Editing a minibinder against a SEC7 domain-containing protein

The target is a SEC7 domain-containing protein from Pancrustacea.

Target sequence: MYIFISDLTPEQQKILIDIRRRKTELLLEIQQLKDDLCDVVSEMESLDSGDDSKNSNKTKMMSIGRKKFNMDPKKGIEYLIEKGLLQNTPEHVAHFLHKGEGLNKTAIGDYLGEKNDFNEQVLQAFVELHDFTDLILVQALR

Starting binder: SVREEIDALHDEYLRLLDELVAYFIHAIVRGEYDAEAIERMFEEFFESYERKLERILERARRQ

Predicted structure:
Amino acid sequence: MYIFISDLTPEQQKILIDIRRRKTELLLEIQQLKDDLCDVVSEMESLDSGDDSKNSNKTKMMSIGRKKFNMDPKKGIEYLIEKGLLQNTPEHVAHFLHKGEGLNKTAIGDYLGEKNDFNEQVLQAFVELHDFTDLILVQALR
Amino acid sequence: SVREEIDALHDEYLRLLDELVAYFIHAIVRGEYDAEAIERMFEEFFESYERKLERILERARRQ
């Protein structure tokens, strides 16, 4: 379907922008989950693995990882990556921080403020999650 | 293979997401917008993806 933003009312433009933002967030979450499961499959191919308790254990490890992040952001991220719950890319880490579930805002700021190449890329991706939405909003208002 | 099943599901869900968004856009244009329903449908969409991925992994474990 081809709809030009200039053909929409301001109310319709706001709603469209929200829907496009949510679509982008879902695309990233879908890719994250696929990549996480591909990592699990890779581990299964290397090792005997898993039973149904693995899903309950994942929930517990995610909770532990969030608590570790709130105490020491670097170690929390390292833990989640080591456990296969978070992919070691700036984009996936940025999405994890952007979603913010169970994460302390001060800890997020501490992580994003660390001076190293990886964390700077995470910050860039984190800003782009908001800037991408803002860019779409600017284009939608024109 | 398990990888092929995951890739196929991912591709299917990307296409379905495009269709879902198109459906929402049509609803907005017709004035039939319901923000809570749209958000609920996005959430259910992702949950459906999660469940199908888990089923693929469970079948892989049994092999």

All structures and binding effects described here are computed predictions rather than measurements.

The first candidate, Arg3Gln/Ala60Gln, seems unfavorable to predicted binding, so the starting design remains the parent. Arg3, early in the binder's first helix, hydrogen-bonds to target Ser42 and the backbone of Cys38, whereas glutamine only rests against Cys38. On the second helix, Ala60 grazes target Met44 and Gln60 finds no lasting partner. The lost hydrogen bonds could be the cost, but the edits are not separated.

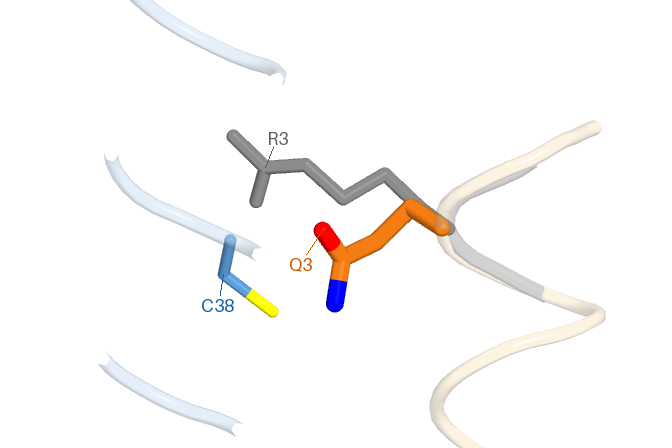
Arg3Gln beside target Cys38, with the old side chain in gray, the new one in orange and target residues in blue. Dashes in these pictures mark polar contacts in a single prediction; the text counts only contacts that most of the models share.

With His10Tyr, the complex is predicted to form more readily, and this becomes the parent. Histidine in the first helix lies against target Ile30, Gln31 and Lys34. Tyrosine keeps those neighbors and adds a hydrogen bond to Gln31. The site probably suits a larger ring that can cover nonpolar carbon while offering a polar group to the amide.

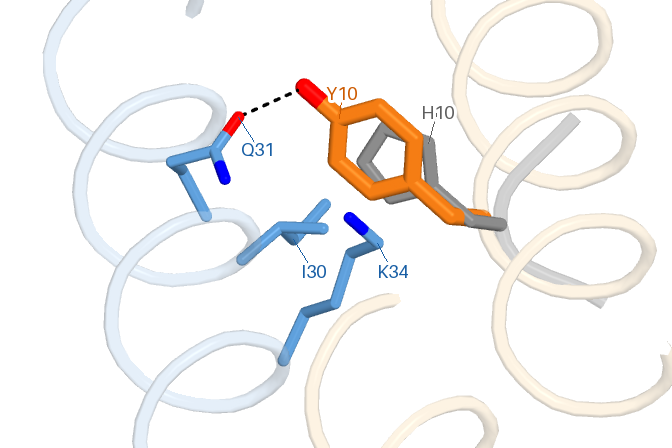
His10Tyr with target Ile30, Gln31 and Lys34.

Tyr49Lys comes out as strongly affinity-lowering in the prediction and is dropped. Tyr49 on the second helix sits against target Ile30 and Leu33. The lysine variant cannot be placed reliably, so I have no new contacts to read, but a flexible, charged chain is presumably a poor substitute for a ring on this greasy patch.

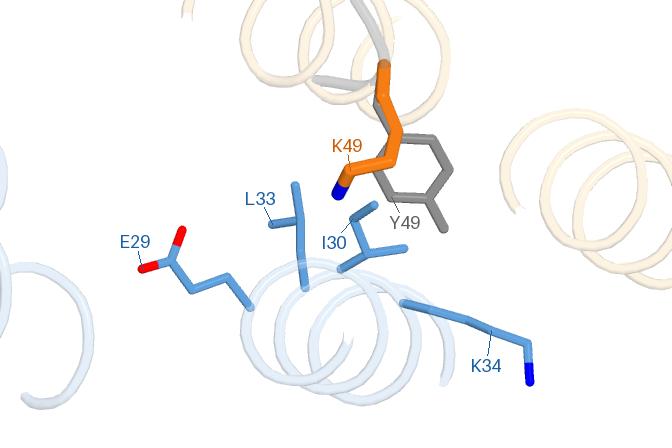
Tyr49Lys, laid onto the parent's pose, with target Glu29, Ile30, Leu33 and Lys34.

I'd call Ile6Leu a predicted loser, and the parent stands. Isoleucine on the first helix touches target Lys34, while leucine turns to Leu37 and Cys38. Elsewhere, binder Phe45 and Leu57 lose their hold on target Leu26 and Val40, though packing at Ile19 improves. Moving the side chain's branch point may shift how the helices sit, but these mixed changes give no clear cause.

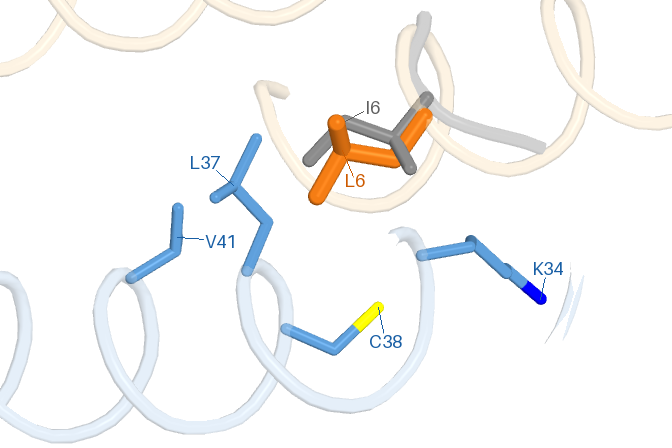
Ile6Leu among target Lys34, Leu37, Cys38 and Val41.

With Asp18Ser/Val29Arg, modelled affinity falls sharply, and neither edit is kept. In the parent's first helix, Asp18 forms a salt bridge with target Lys23, and Val29 touches Ile3 while its backbone hydrogen-bonds to Gln12. The variant has no trustworthy pose. Serine removes a complementary charge and arginine brings a long, charged chain to a nonpolar contact, so either could be responsible.

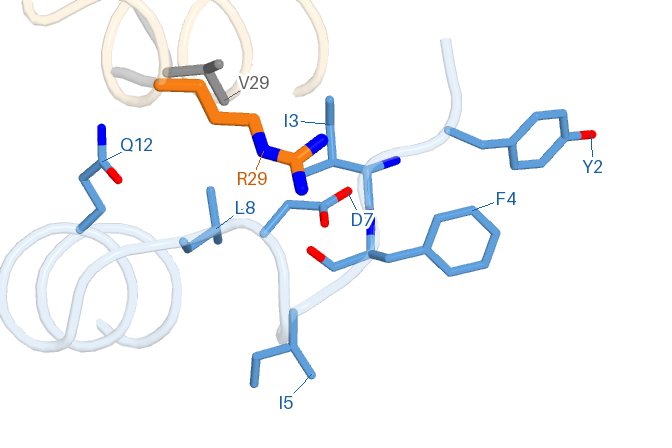
Val29Arg, laid onto the parent's pose, near target Ile3, Leu8 and Gln12.

For Arg3Glu/Val29Phe, predicted binding deteriorates, and the parent is unchanged. Binder residue 3 gives up target Cys38 and puts a negative charge near Glu45, which ought to repel it. Phe29 spreads from target Ile3 onto Met1 and Leu8 but loses the backbone hydrogen bond to Gln12. Both positions have now featured in different losing pairs, without either being tested alone.

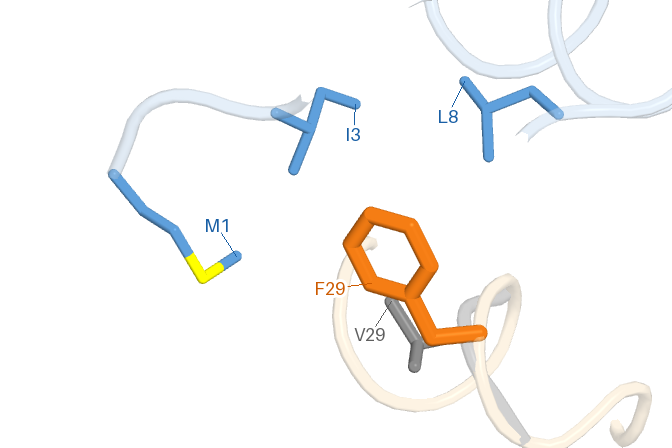
Val29Phe with target Met1, Ile3 and Leu8.

Ala60Arg appears inconsequential for predicted binding and is not adopted. Arginine lies against target Met44, which alanine only brushes, while binder Arg3 and Leu57 slip off Cys38 and Val40. This end of the second helix evidently has room for a long polar chain, with no net reward.

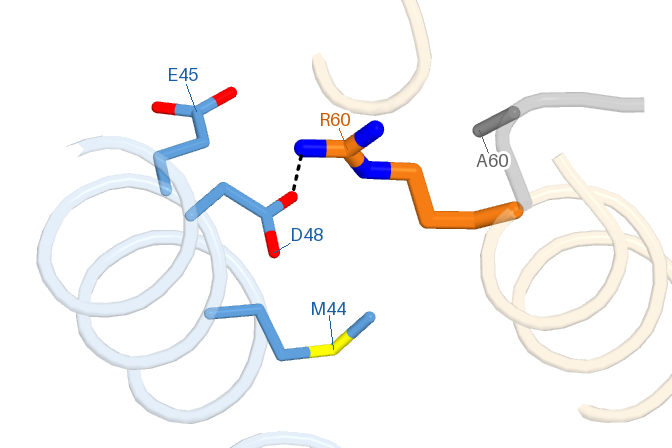
Ala60Arg near target Met44, Glu45 and Asp48.

Upon Ile28Tyr/Phe42Ile, the modelled complex forms far less readily, and the pair is discarded. Ile28, late in the first helix, nestles among target Gln12, Ile15 and Ile19, with a backbone hydrogen bond to Gln12. Phe42 on the second helix leans on target Arg22. No dependable pose emerges for the variant. Tyrosine may be too bulky for its site, or the β-branched isoleucine may fit poorly where the ring was.

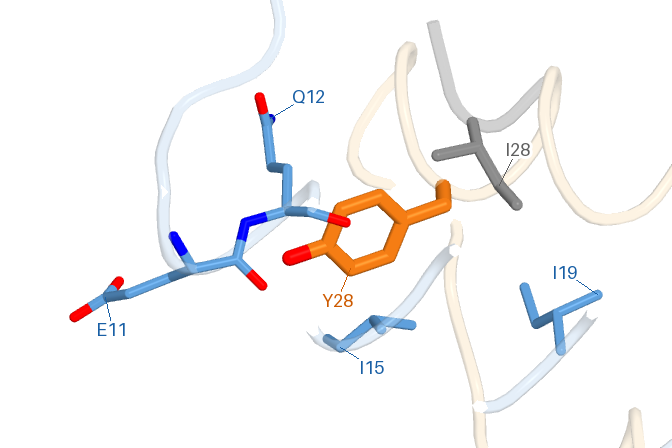
Ile28Tyr with target Glu11, Gln12, Ile15 and Ile19.

Phe24Tyr/Phe46Met registers as affinity-lowering in the model and is also left behind. Phe24 on the first helix hardly reaches target Ile19, and tyrosine makes no consistent contact. Phe46 on the second spans target Leu26, Glu29, Ile30 and Leu33. Methionine lets go of Leu33, and the neighboring binder Phe45 loses Leu26. Thinner hydrophobic coverage is plausible as the cause, though Tyr24 may contribute.

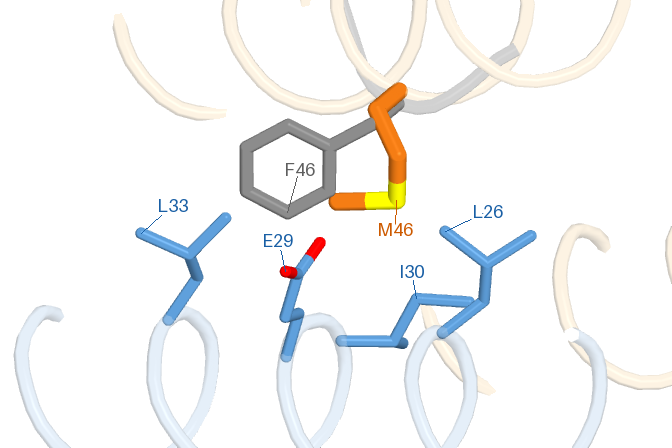
Phe46Met against target Leu26, Glu29, Ile30 and Leu33.

I'd rate Leu17Glu a heavy loser for predicted binding, so leucine stays. Both side chains, midway along the first helix, touch target Lys23, Leu26 and Leu27. With the neighbors unchanged, I suspect the chemistry: a carboxylate pressed against leucines gives up water, and it gains no salt bridge to Lys23 in return.

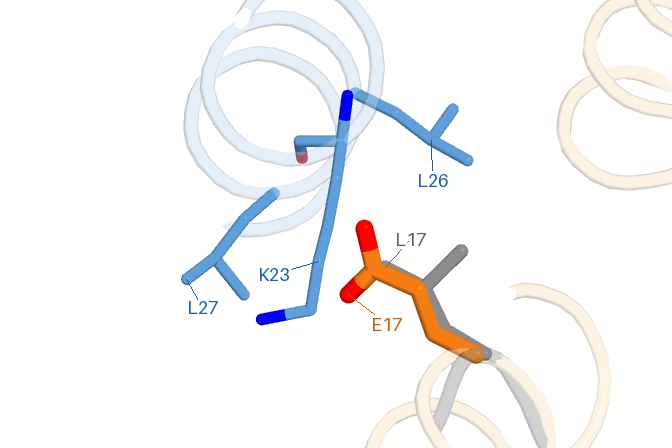
Leu17Glu with target Lys23, Leu26 and Leu27.

Given Ile25Thr/Leu57Tyr, affinity is expected to increase, and both edits pass into the new parent. Threonine on the first helix preserves isoleucine's contact with target Leu16. Near the end of the second helix, Tyr57 keeps target Leu37 and Val40 and extends to Met44. Binder Val21, Phe24 and Phe42 also close onto target Ile19, although Phe45 leaves Leu26. The ring's longer reach is an attractive explanation, but the gain belongs to the pair.

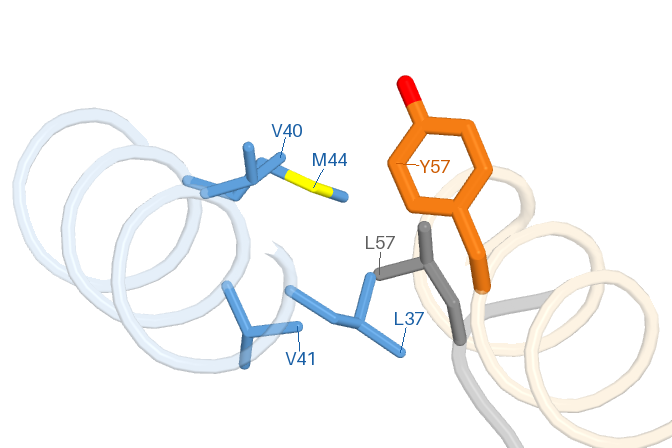
Leu57Tyr with target Leu37, Val40, Val41 and Met44.

For Asp7Arg, predicted binding is essentially unchanged, and the parent keeps its aspartate. The edit replaces a salt bridge from the first helix to target Lys34 with a pairing of like charges, which sounds costly. However, binder Arg3 picks up a salt bridge to target Glu45, and Tyr49 a hydrogen bond to the Ile30 backbone. Either these compensate or the original bridge is worth little.

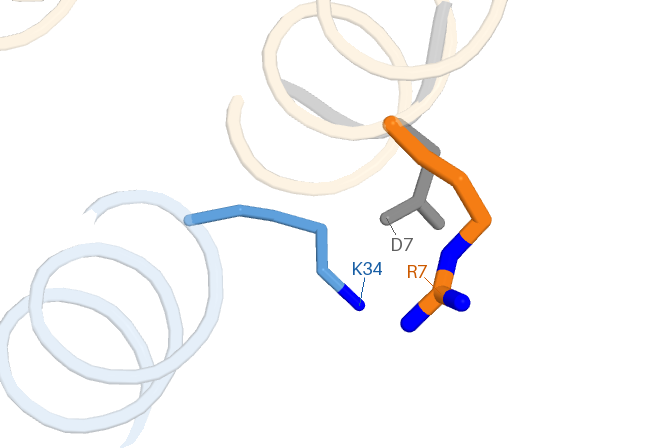
Asp7Arg beside target Lys34.

Asp7Arg/Phe42Leu likewise seems to make little difference to computed binding and is not carried forward. Arg7 now has no stable partner, and binder Arg3 again pairs with target Glu45. Leu42 retains the phenylalanine's contacts with target Arg22 and Leu26 but misses Ile19. Since Asp7Arg alone is neutral, position 42 probably does not need a ring. That turns some suspicion toward Tyr28 in the earlier pair, though isoleucine and leucine need not behave alike.

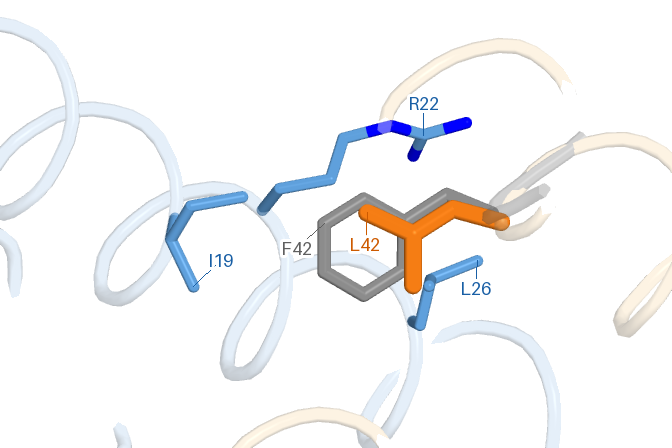
Phe42Leu with target Ile19, Arg22 and Leu26.

With Leu9Ala/Ile28Val, the complex is predicted to form more readily, making this the parent. Neither leucine nor alanine at position 9 of the first helix engages the target steadily. Val28 releases target Ile19 but keeps Gln12, Ile15, Leu16 and the backbone hydrogen bond to Gln12, while binder Tyr49 regains its bond to the Ile30 backbone. A smaller residue 28 may let the binder settle better, consistent with the tyrosine result, but an indirect effect of Ala9 is equally possible.

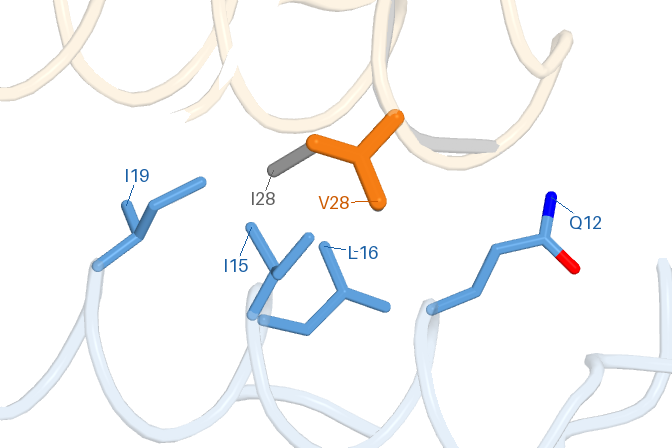
Ile28Val among target Gln12, Ile15, Leu16 and Ile19.

Phe24Arg/Tyr49Phe is predicted to lower affinity and is set aside. Residue 24 only skims target Ile19 in either form. Phe49 still covers target Ile30 and Leu33, but without a hydroxyl it cannot hydrogen-bond to the Ile30 backbone, and binder Tyr10 also loses its bond to Gln31. This suggests that the hydroxyl helps, although both replacements of Phe24 occur in losing pairs too.

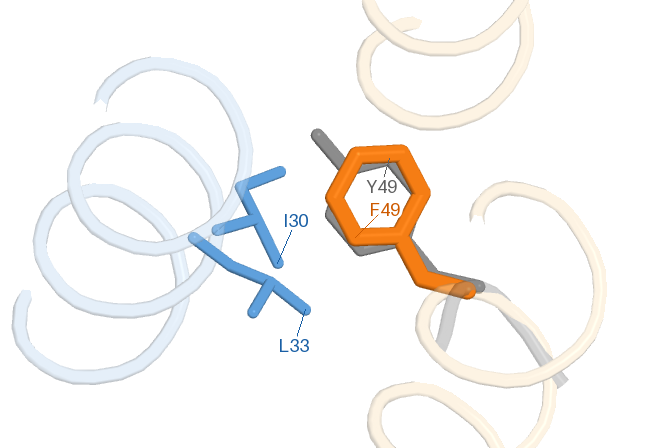
Tyr49Phe against target Ile30 and Leu33.

I'd call Asp7Asn/Arg30His neutral for predicted binding, and the parent stays. Asparagine reduces the salt bridge with target Lys34 to a glancing touch. His30, at the end of the first helix, just brushes target Met1 and Ile3, where arginine has no steady contact. Having tolerated both reversal and removal of its charge, position 7 looks permissive.

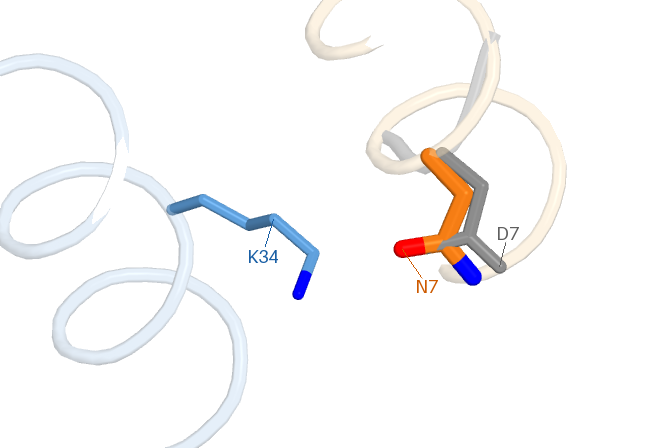
Asp7Asn beside target Lys34.

With Val2Ala/Thr25Ile, modelled affinity stays about where it is, and neither edit is taken up. Alanine at the start of the binder still touches target Val41, and residue 25 meets Leu16 in either form. Restoring isoleucine at no apparent cost hints that Tyr57 drove the earlier gain, with the caveat that Val2Ala comes along here.

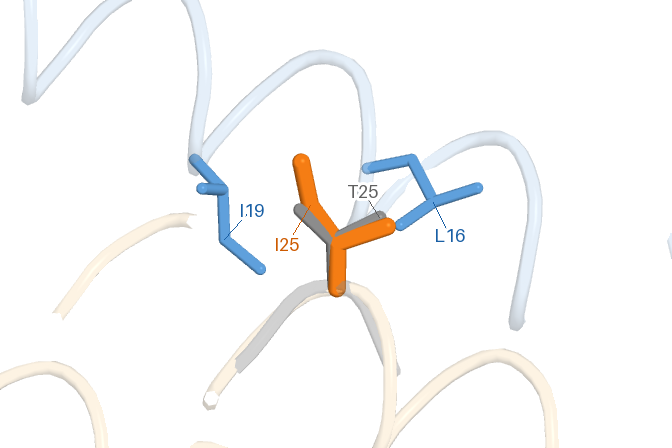
Thr25Ile with target Leu16 and Ile19.

The best design overall carries Leu9Ala/His10Tyr/Ile25Thr/Ile28Val/Leu57Tyr. Its predicted binding is far better than that of the starting design, and its interface is modelled with confidence.

Final binder: SVREEIDAAYDEYLRLLDELVAYFTHAVVRGEYDAEAIERMFEEFFESYERKLERIYERARRQ

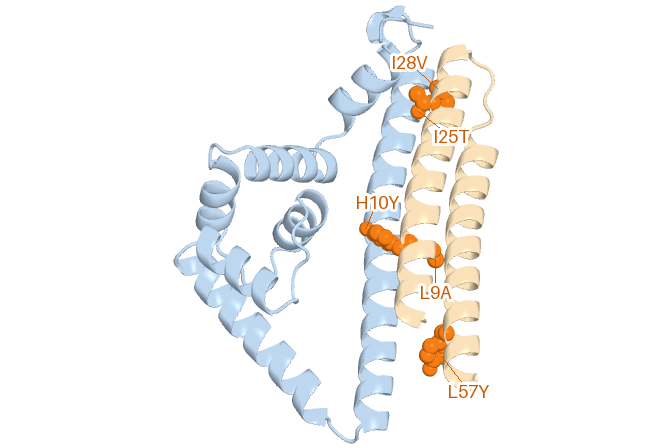
The whole final complex, with the target in pale blue, the binder in pale orange and side chains that differ from the start as orange spheres.

The predictions favor a binder that covers the long hydrophobic face of the target's helix, from Ile15 to Met44, with both of its own helices. The clearest preferences on the binder are a nonpolar Leu17 against target Leu26 and Leu27, Tyr10 hydrogen-bonding to Gln31, and Tyr49 over Ile30 and Leu33. Isoleucine also fares better than leucine at position 6. Evidence from paired edits supports Tyr57 reaching target Met44, Phe46 across the central patch, and compact valines at 28 and 29 near target Gln12 and Ile3. Binder position 42 accepts phenylalanine or leucine, and positions 2, 7, 25, 30 and 60 tolerate the changes seen in the neutral candidates.

Above all, the predictions argue against charge at the hydrophobic contacts of binder positions 17 and 49. More tentatively, they disfavor bulk at 28 and 29, an acid at 3 near target Glu45, replacing Phe24, and giving up the salt bridge from Asp18 to target Lys23.